The target is a bacterial MoaD/ThiS family protein: MLTVRLTPHLKRFFPVPDEVQVDATTLPEMVQRLDDLWPGLGFYVVDERGALRENVAIWVDGTRLLDRSRFGEPVRDGAVVHVMQALSGG

The starting binder is an antibody Fv: VH: EVQLVESGGGLIQPGGSLRLSCAASGLTLRYFVISWVRQAPGKGLEWVSVLFIGGDTYYAGSVKGRFTISRDNSKNTLYLQMNSLRAEDTAVYYCARIMLLGEMDVWGQGTTVTVSS VL: DIQMTQSPSSLSASVGDRVTITCRASQSVGIYLNWYQQKPGKAPKLLIYAIDFLQSGVPSRFSGSGSGTDFTLTISSLQPEDFATYYCQQNYDLEPTTFGPGTKVDIK

Backbone model:
């Protein structure tokens, strides 16, 4: 079970809360759970090939995912995941 | 490859109607915010209409009540029904995908609508 | 509606010149400012989003800057393929999103 905190920019397109709990063990699985709840949201996080979009940044327990090849790796149960835009001030 | 392709433009008399199509490949339209943008000859870009993922639609004041944006999910195609056409509706019409910061990252090549007597 | 203006409306420049185009919004638009390039007979192409982020595939000679209501697109060394019309776009409001009137960059 992951705690996911979503960029406020998503609220402009989807009726998402600030925070949501999802049953996932990897970040791609988390994205699928979010898309199950809000159809289309997943494609604003990953591209059509399932890769994390270049303008999306993810933090897991306060650590930014810098090596995007690790997007598919397991995430600890109970982790806090932030999904944000990869903007300046990073 | 992600593509948007517009069609349905042509020459029409004032008061007439046209339906423009925007066919998508490499993306599923119902999952994105999609907009129509037009450009009159020699002029700048003008936003026309937007369809949000939840089905809400919005229109520029100049076309409200005359134009209708819609989507057919089974054909992965966006439409713009244009009624009561006027000379000032003469333009190239583009469809574009809108990403979270409002950036229009994918555009079609455009379809031309000419409204004249 | 948020009004967008651009300056200059047109300019002539030589290959290798530094070109600066400005965009002004009638109210603060935060980070919701994007730039597009359009060549004759072609659709617009996204260059820069969120003030200063280059879209994938855009050459590094393009850069964006600004904040609040005042924004700038800079081409550090103009190339032959950069002769085009450039548009800014605010997306602080989504309906309507509005474009600037454009800046035409011509060969000198």

The site includes a helical stretch bearing His9, Leu10, Arg12 and Phe13, with Phe14 just beyond, and a patch formed by Pro39, Gly40, Phe43 and Tyr44. It extends to the polar Glu48, Arg53 and Asn55 and to the tail from Gln85 to Ser88. Antibody residues are numbered sequentially along each chain and labelled heavy-chain or light-chain; unlabelled residues belong to the target.

All structures and binding effects here come from computation, with nothing measured. Each variant is compared with the baseline, the best design up to that point.

## Light-chain position 32

What happens with arginine in place of light-chain Tyr32, which lies against His9 and Arg12 and hydrogen-bonds to both?

The variant ranks about level, so the baseline stays. Arginine keeps the hydrogen bond to His9 and still rests against Arg12, but loses the bond to it and brings a like charge close. Light-chain Ile31 also leaves His9. The contacts do not explain why these losses cost so little.

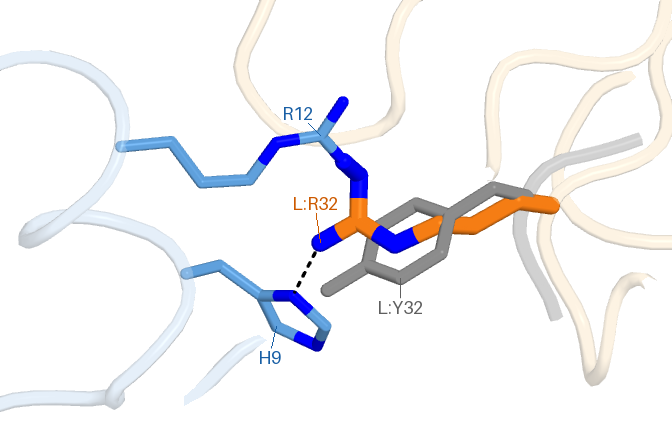
Arginine in place of light-chain Tyr32 near His9 and Arg12, with the old side chain gray, the new one orange and target residues blue. The close-ups each come from a single predicted structure, whose polar contacts are dashed; the text counts only contacts that most of the models share.

## Proline in CDR-H3, with other mutations

How does a variant fare with tryptophan in place of heavy-chain Tyr31, lysine in place of heavy-chain Arg97, proline in place of heavy-chain Leu100 and serine in place of light-chain Asn91? The tyrosine covers Pro39, Gly40 and Phe43, and the arginine forms a salt bridge with Glu48. The leucine nestles among His9, Leu10, Phe13 and Tyr44, while the asparagine's backbone bonds to Arg12.

It ranks far lower, and the model cannot place it reliably. Proline could distort the loop and underfill the leucine's pocket, but no single mutation can be blamed.

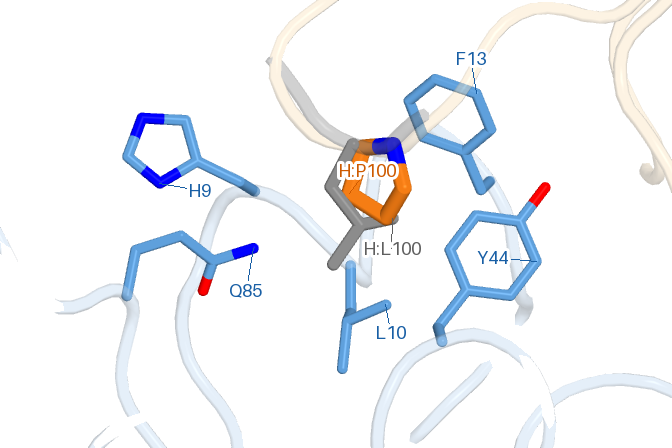
Proline in place of heavy-chain Leu100, with His9, Leu10, Phe13, Tyr44 and Gln85.

## Smaller side chains in both chains

What about leucine in place of heavy-chain Tyr31, valine in place of light-chain Ile31 and alanine in place of light-chain Pro96? The tyrosine meets Pro39, Gly40 and Phe43, the isoleucine touches His9, and the proline has no lasting target contact.

This is a predicted gain and becomes the baseline. Leucine covers the same patch, which apparently needs no aromatic ring. Valine only grazes His9, and alanine stays off the target. Arg12 gains a backbone hydrogen bond with heavy-chain Leu100 and loses its bond to light-chain Tyr32. A subtle reseating may be responsible, though the mutations cannot be credited separately.

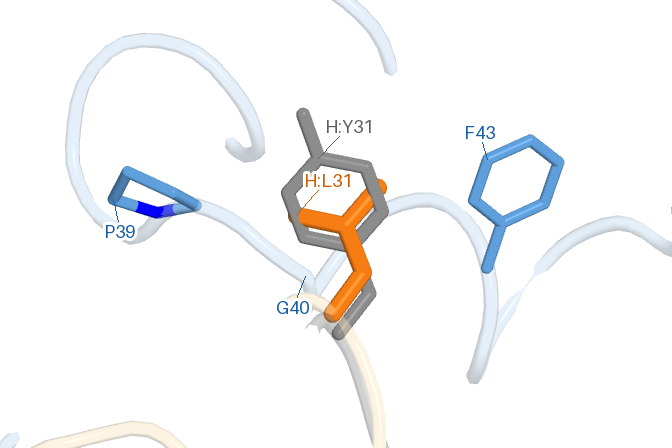
Leucine in place of heavy-chain Tyr31 beside Pro39, Gly40 and Phe43.

## Light-chain position 51

Does it matter if histidine stands in place of light-chain Ile51, which makes no consistent contact with the target?

The mutation is expected to hurt badly, and no dependable complex emerges. Contacts offer no explanation; perhaps the isoleucine supports the shape of CDR-L2.

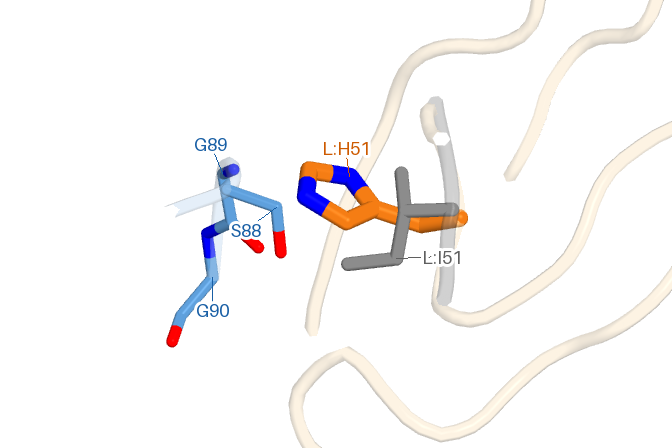
Histidine in place of light-chain Ile51, laid onto the baseline's pose near Ser88, Gly89 and Gly90.

## Heavy-chain position 100

What follows from phenylalanine in place of heavy-chain Leu100, which sits among His9, Leu10, Phe13 and Tyr44 and has a backbone hydrogen bond with Arg12?

The predicted loss is large, and the binding arrangement becomes uncertain. Both residues are hydrophobic, so shape is the likely issue: a rigid ring may not fit where a branched chain does.

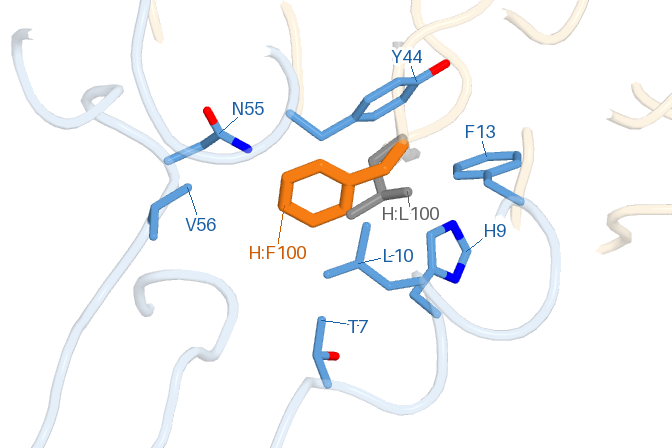
Phenylalanine in place of heavy-chain Leu100, with His9, Leu10, Phe13 and Tyr44 among the target residues drawn.

## Aromatic positions and CDR-L2

How does the design respond to tryptophan in place of heavy-chain Phe32, tyrosine in place of heavy-chain Phe52, leucine in place of light-chain Phe53 and aspartate in place of light-chain Ser56? In that order, the old residues contact Phe43 and Tyr44; Phe13; Asn55 and Ala86 through Ser88; and, faintly, Glu54.

The variant ranks far lower, with no trustworthy placement. Larger rings might crowd the target's aromatics, and aspartate might repel Glu54, but neither idea is tested alone.

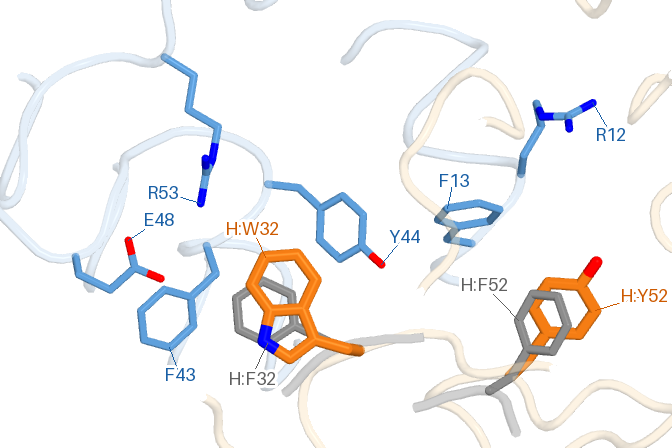
Tryptophan in place of heavy-chain Phe32 and tyrosine in place of heavy-chain Phe52, with Phe13, Phe43, Tyr44 and nearby target residues.

## Light-chain position 91

What is the effect of leucine in place of light-chain Asn91, which now hydrogen-bonds to Arg12 through both backbone and side chain?

It is expected to hurt, and the baseline stands. The backbone bond survives, but leucine cannot supply the side-chain bond, and heavy-chain Leu100 loses its bond to Arg12 too. Arg12 seems to prefer a polar partner that can reach it here.

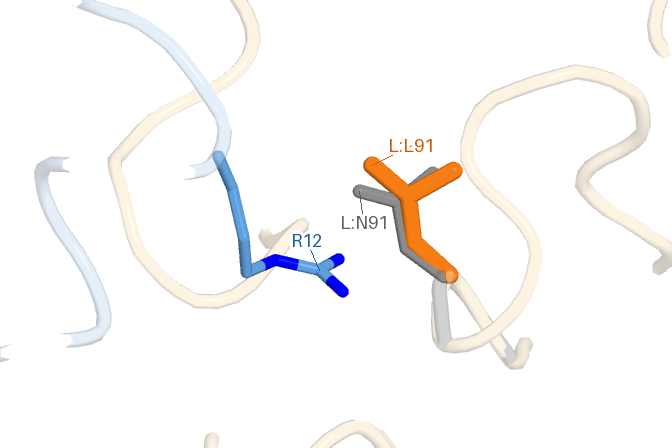
Leucine in place of light-chain Asn91 beside Arg12.

## Heavy-chain position 102

How does isoleucine do in place of heavy-chain Gly102, which only brushes Arg12?

The result is a steep predicted loss, with the antibody's position unresolved. CDR-H3 may need glycine's backbone freedom, or may simply lack room for a branched side chain.

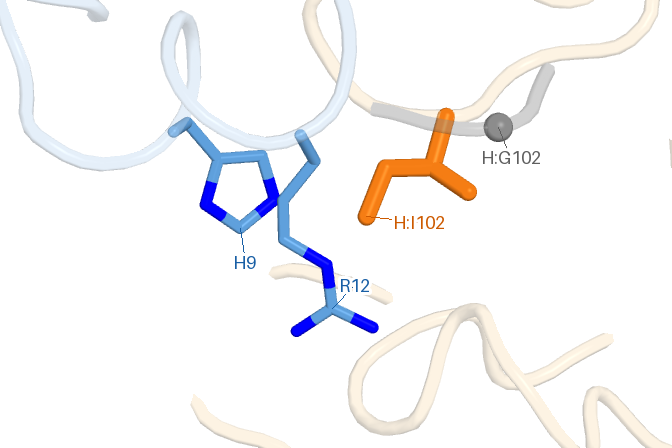
Isoleucine in place of heavy-chain Gly102, with His9 and Arg12.

## Light-chain position 53

What comes of glycine in place of light-chain Phe53, whose ring lies against Asn55, Ala86, Leu87 and Ser88?

This variant ranks higher and is carried forward. Glycine makes no sustained target contact, so new interactions at this position do not account for the gain. The ring may have crowded the target's tail, or glycine may relax the loop.

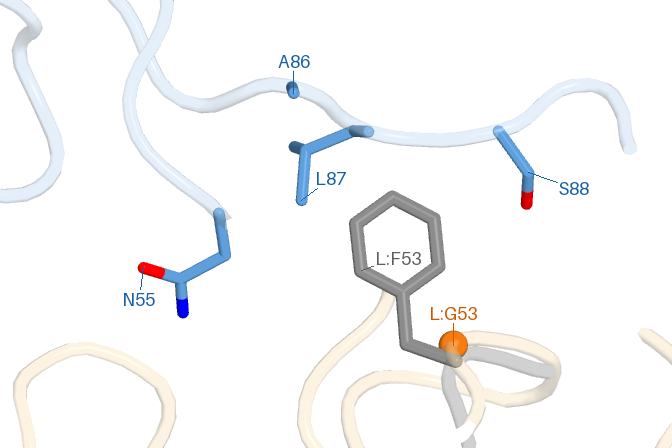
Glycine in place of light-chain Phe53 near Asn55, Ala86, Leu87 and Ser88.

## CDR-H3 and CDR-L3 together

What happens with glutamine in place of heavy-chain Arg97, lysine in place of heavy-chain Ile98 and isoleucine in place of light-chain Leu94? The arginine pairs with Glu48 while lying near Arg53, Ile98's backbone bonds to Tyr44, and the leucine touches Arg12.

The combination is expected to hurt greatly and yields no convincing complex. Glutamine cannot form the salt bridge, and lysine adds charge at a hydrophobic position. Either could contribute, as could the altered branching at light-chain position 94.

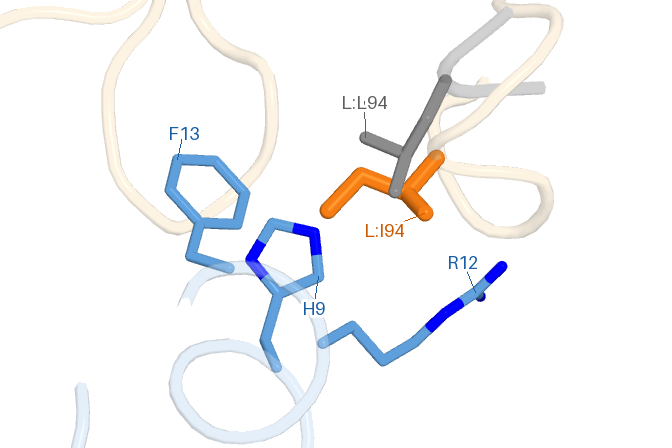
Isoleucine in place of light-chain Leu94, with His9, Arg12 and Phe13.

## Light-chain position 50

What about phenylalanine in place of light-chain Ala50, which makes only glancing contact with Leu87?

It ranks far lower, and the model settles on no clear arrangement. The space beside the target's tail is probably too tight for the ring.

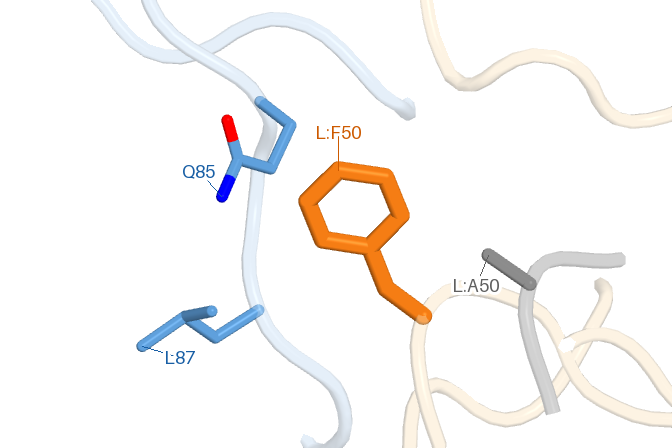
Phenylalanine in place of light-chain Ala50 near Gln85 and Leu87.

## Around Leu87 and Arg12

How does a variant fare with methionine in place of heavy-chain Ile34, phenylalanine in place of heavy-chain Leu101, leucine in place of light-chain Asp52 and aspartate in place of light-chain Asn91? The isoleucine has no regular target contact, and the old leucine meets His9, Gln85 and Leu87. The old aspartate hydrogen-bonds to Ser88, and the asparagine to Arg12.

A predicted gain makes this the new baseline. Methionine stays off the target, and phenylalanine keeps its predecessor's partners. Light-chain Leu52 trades the Ser88 bond for contact with Leu87, which light-chain Tyr49 and Ala50 now also press against. Light-chain Asp91 retains the backbone bond and forms a salt bridge with Arg12. Burial of Leu87 and charge pairing are plausible reasons, though neither is isolated.

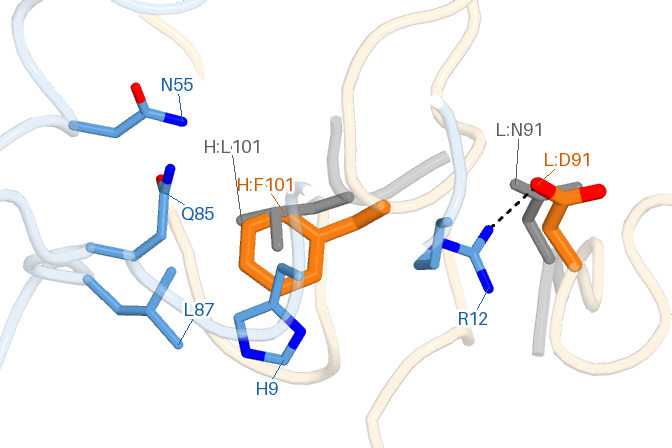
Phenylalanine in place of heavy-chain Leu101 and aspartate in place of light-chain Asn91, with His9, Arg12, Asn55, Gln85 and Leu87.

## Exchanging polar and nonpolar residues

What follows from asparagine in place of heavy-chain Ile53, valine in place of light-chain Ser56 and isoleucine in place of light-chain Asp91? The old residues respectively rest against Phe14, skim Glu54 and pair with Arg12.

The variant ranks far lower. Asparagine only grazes Phe13, Phe14 and Pro39. Light-chain Ile91 keeps the backbone bond without the salt bridge, and heavy-chain Leu100 loses its Arg12 bond, echoing the earlier leucine at light-chain position 91. Light-chain Ala50 also leaves Leu87. These losses apparently outweigh new contacts, including valine's with Glu54 and light-chain Leu94's with Phe13.

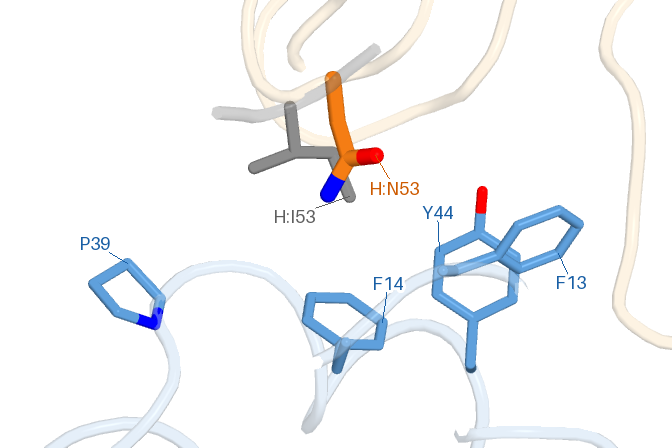
Asparagine in place of heavy-chain Ile53, with Phe13, Phe14, Pro39 and Tyr44.

## Rings and hydroxyls

What is the effect of tyrosine in place of heavy-chain Phe32, aspartate in place of light-chain Tyr32, phenylalanine in place of light-chain Tyr49 and serine in place of light-chain Gly53? In order, the originals contact Phe43 and Tyr44; His9 and Arg12; Asn55 and Leu87; and, marginally, Ser88.

The predicted loss is large. Yet the new tyrosine adds hydrogen bonds to Glu48 and Arg53, aspartate bonds to His9 and pairs with Arg12, and serine bonds to the Ser88 backbone. Meanwhile, the ring's cover over His9 and Arg12 disappears, light-chain positions 49, 50 and 52 lose Leu87, and heavy-chain Val2 leaves Glu48. Polar bonds, which must compete with water, may not repay that lost packing.

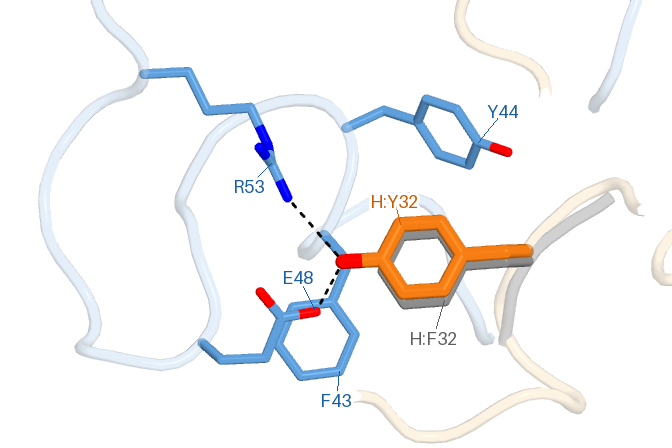
Tyrosine in place of heavy-chain Phe32, with Phe43, Tyr44, Glu48 and Arg53.

## Redistributing bulk near the tail

What happens with serine in place of heavy-chain Phe101, leucine in place of light-chain Ala50 and serine in place of light-chain Leu54? The phenylalanine lies against His9, Gln85 and Leu87, the alanine meets Leu87, and the old leucine just reaches Ser88.

Together they are expected to hurt severely, so the baseline is kept. Heavy-chain Ser101 hydrogen-bonds to Gln85, light-chain Leu50 takes over the ring's partners, and light-chain Ser54 brushes the tail. Some contacts appear elsewhere, but heavy-chain Val2 loses Glu48, heavy-chain Leu31 loses Pro39, and heavy-chain Leu100 loses its Arg12 bond. Filling the space from the other chain may shift the whole antibody.

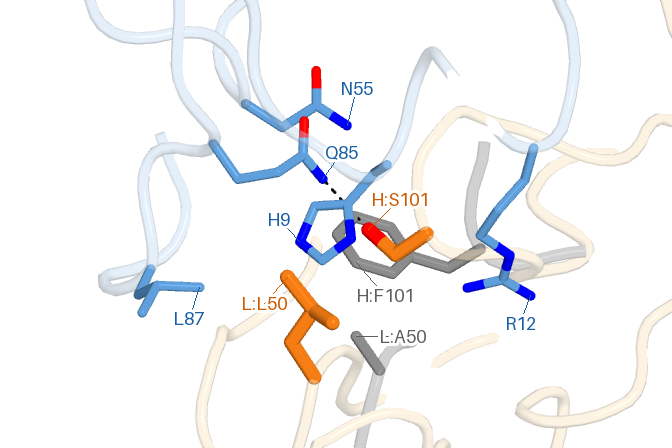
Serine in place of heavy-chain Phe101 and leucine in place of light-chain Ala50, with His9, Arg12, Asn55, Gln85 and Leu87.

## What the target wants

The best design ranks far higher than the start and has a confidently predicted interface: VH: EVQLVESGGGLIQPGGSLRLSCAASGLTLRLFVMSWVRQAPGKGLEWVSVLFIGGDTYYAGSVKGRFTISRDNSKNTLYLQMNSLRAEDTAVYYCARIMLFGEMDVWGQGTTVTVSS VL: DIQMTQSPSSLSASVGDRVTITCRASQSVGVYLNWYQQKPGKAPKLLIYAILGLQSGVPSRFSGSGSGTDFTLTISSLQPEDFATYYCQQDYDLEATTFGPGTKVDIK

It carries heavy-chain Leu31, Met34 and Phe101, and light-chain Val31, Leu52, Gly53, Asp91 and Ala96. Of these, only the glycine's benefit is shown in isolation.

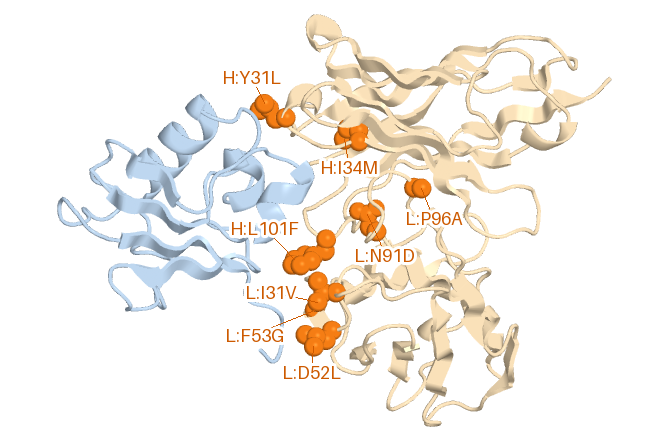
The whole final complex, with the target pale blue, the binder pale orange and side chains that differ from the start as orange spheres.

The predictions favor a closely fitted hydrophobic center, with heavy-chain Leu100 among His9, Leu10, Phe13 and Tyr44. Nonpolar heavy-chain residues at 31, 32, 33, 52, 53 and 99 cover the surface from Phe13 and Phe14 to Pro39, Phe43 and Tyr44, while the backbones at 33 and 98 bond to Tyr44. Heavy-chain Phe101 and light-chain Tyr49, Ala50 and Leu52 gather around Leu87.

The favored design also matches charges, with light-chain Asp91 at Arg12 and heavy-chain Arg97 at Glu48. Light-chain position 32 hydrogen-bonds to His9 and accepts tyrosine or arginine about equally.

The predictions argue against bulk at light-chain positions 50 and 53 and heavy-chain position 102, a ring at heavy-chain position 100, histidine at light-chain position 51, and a nonpolar side chain at light-chain position 91. They favor preserving the existing packing over trading it for extra polar bonds.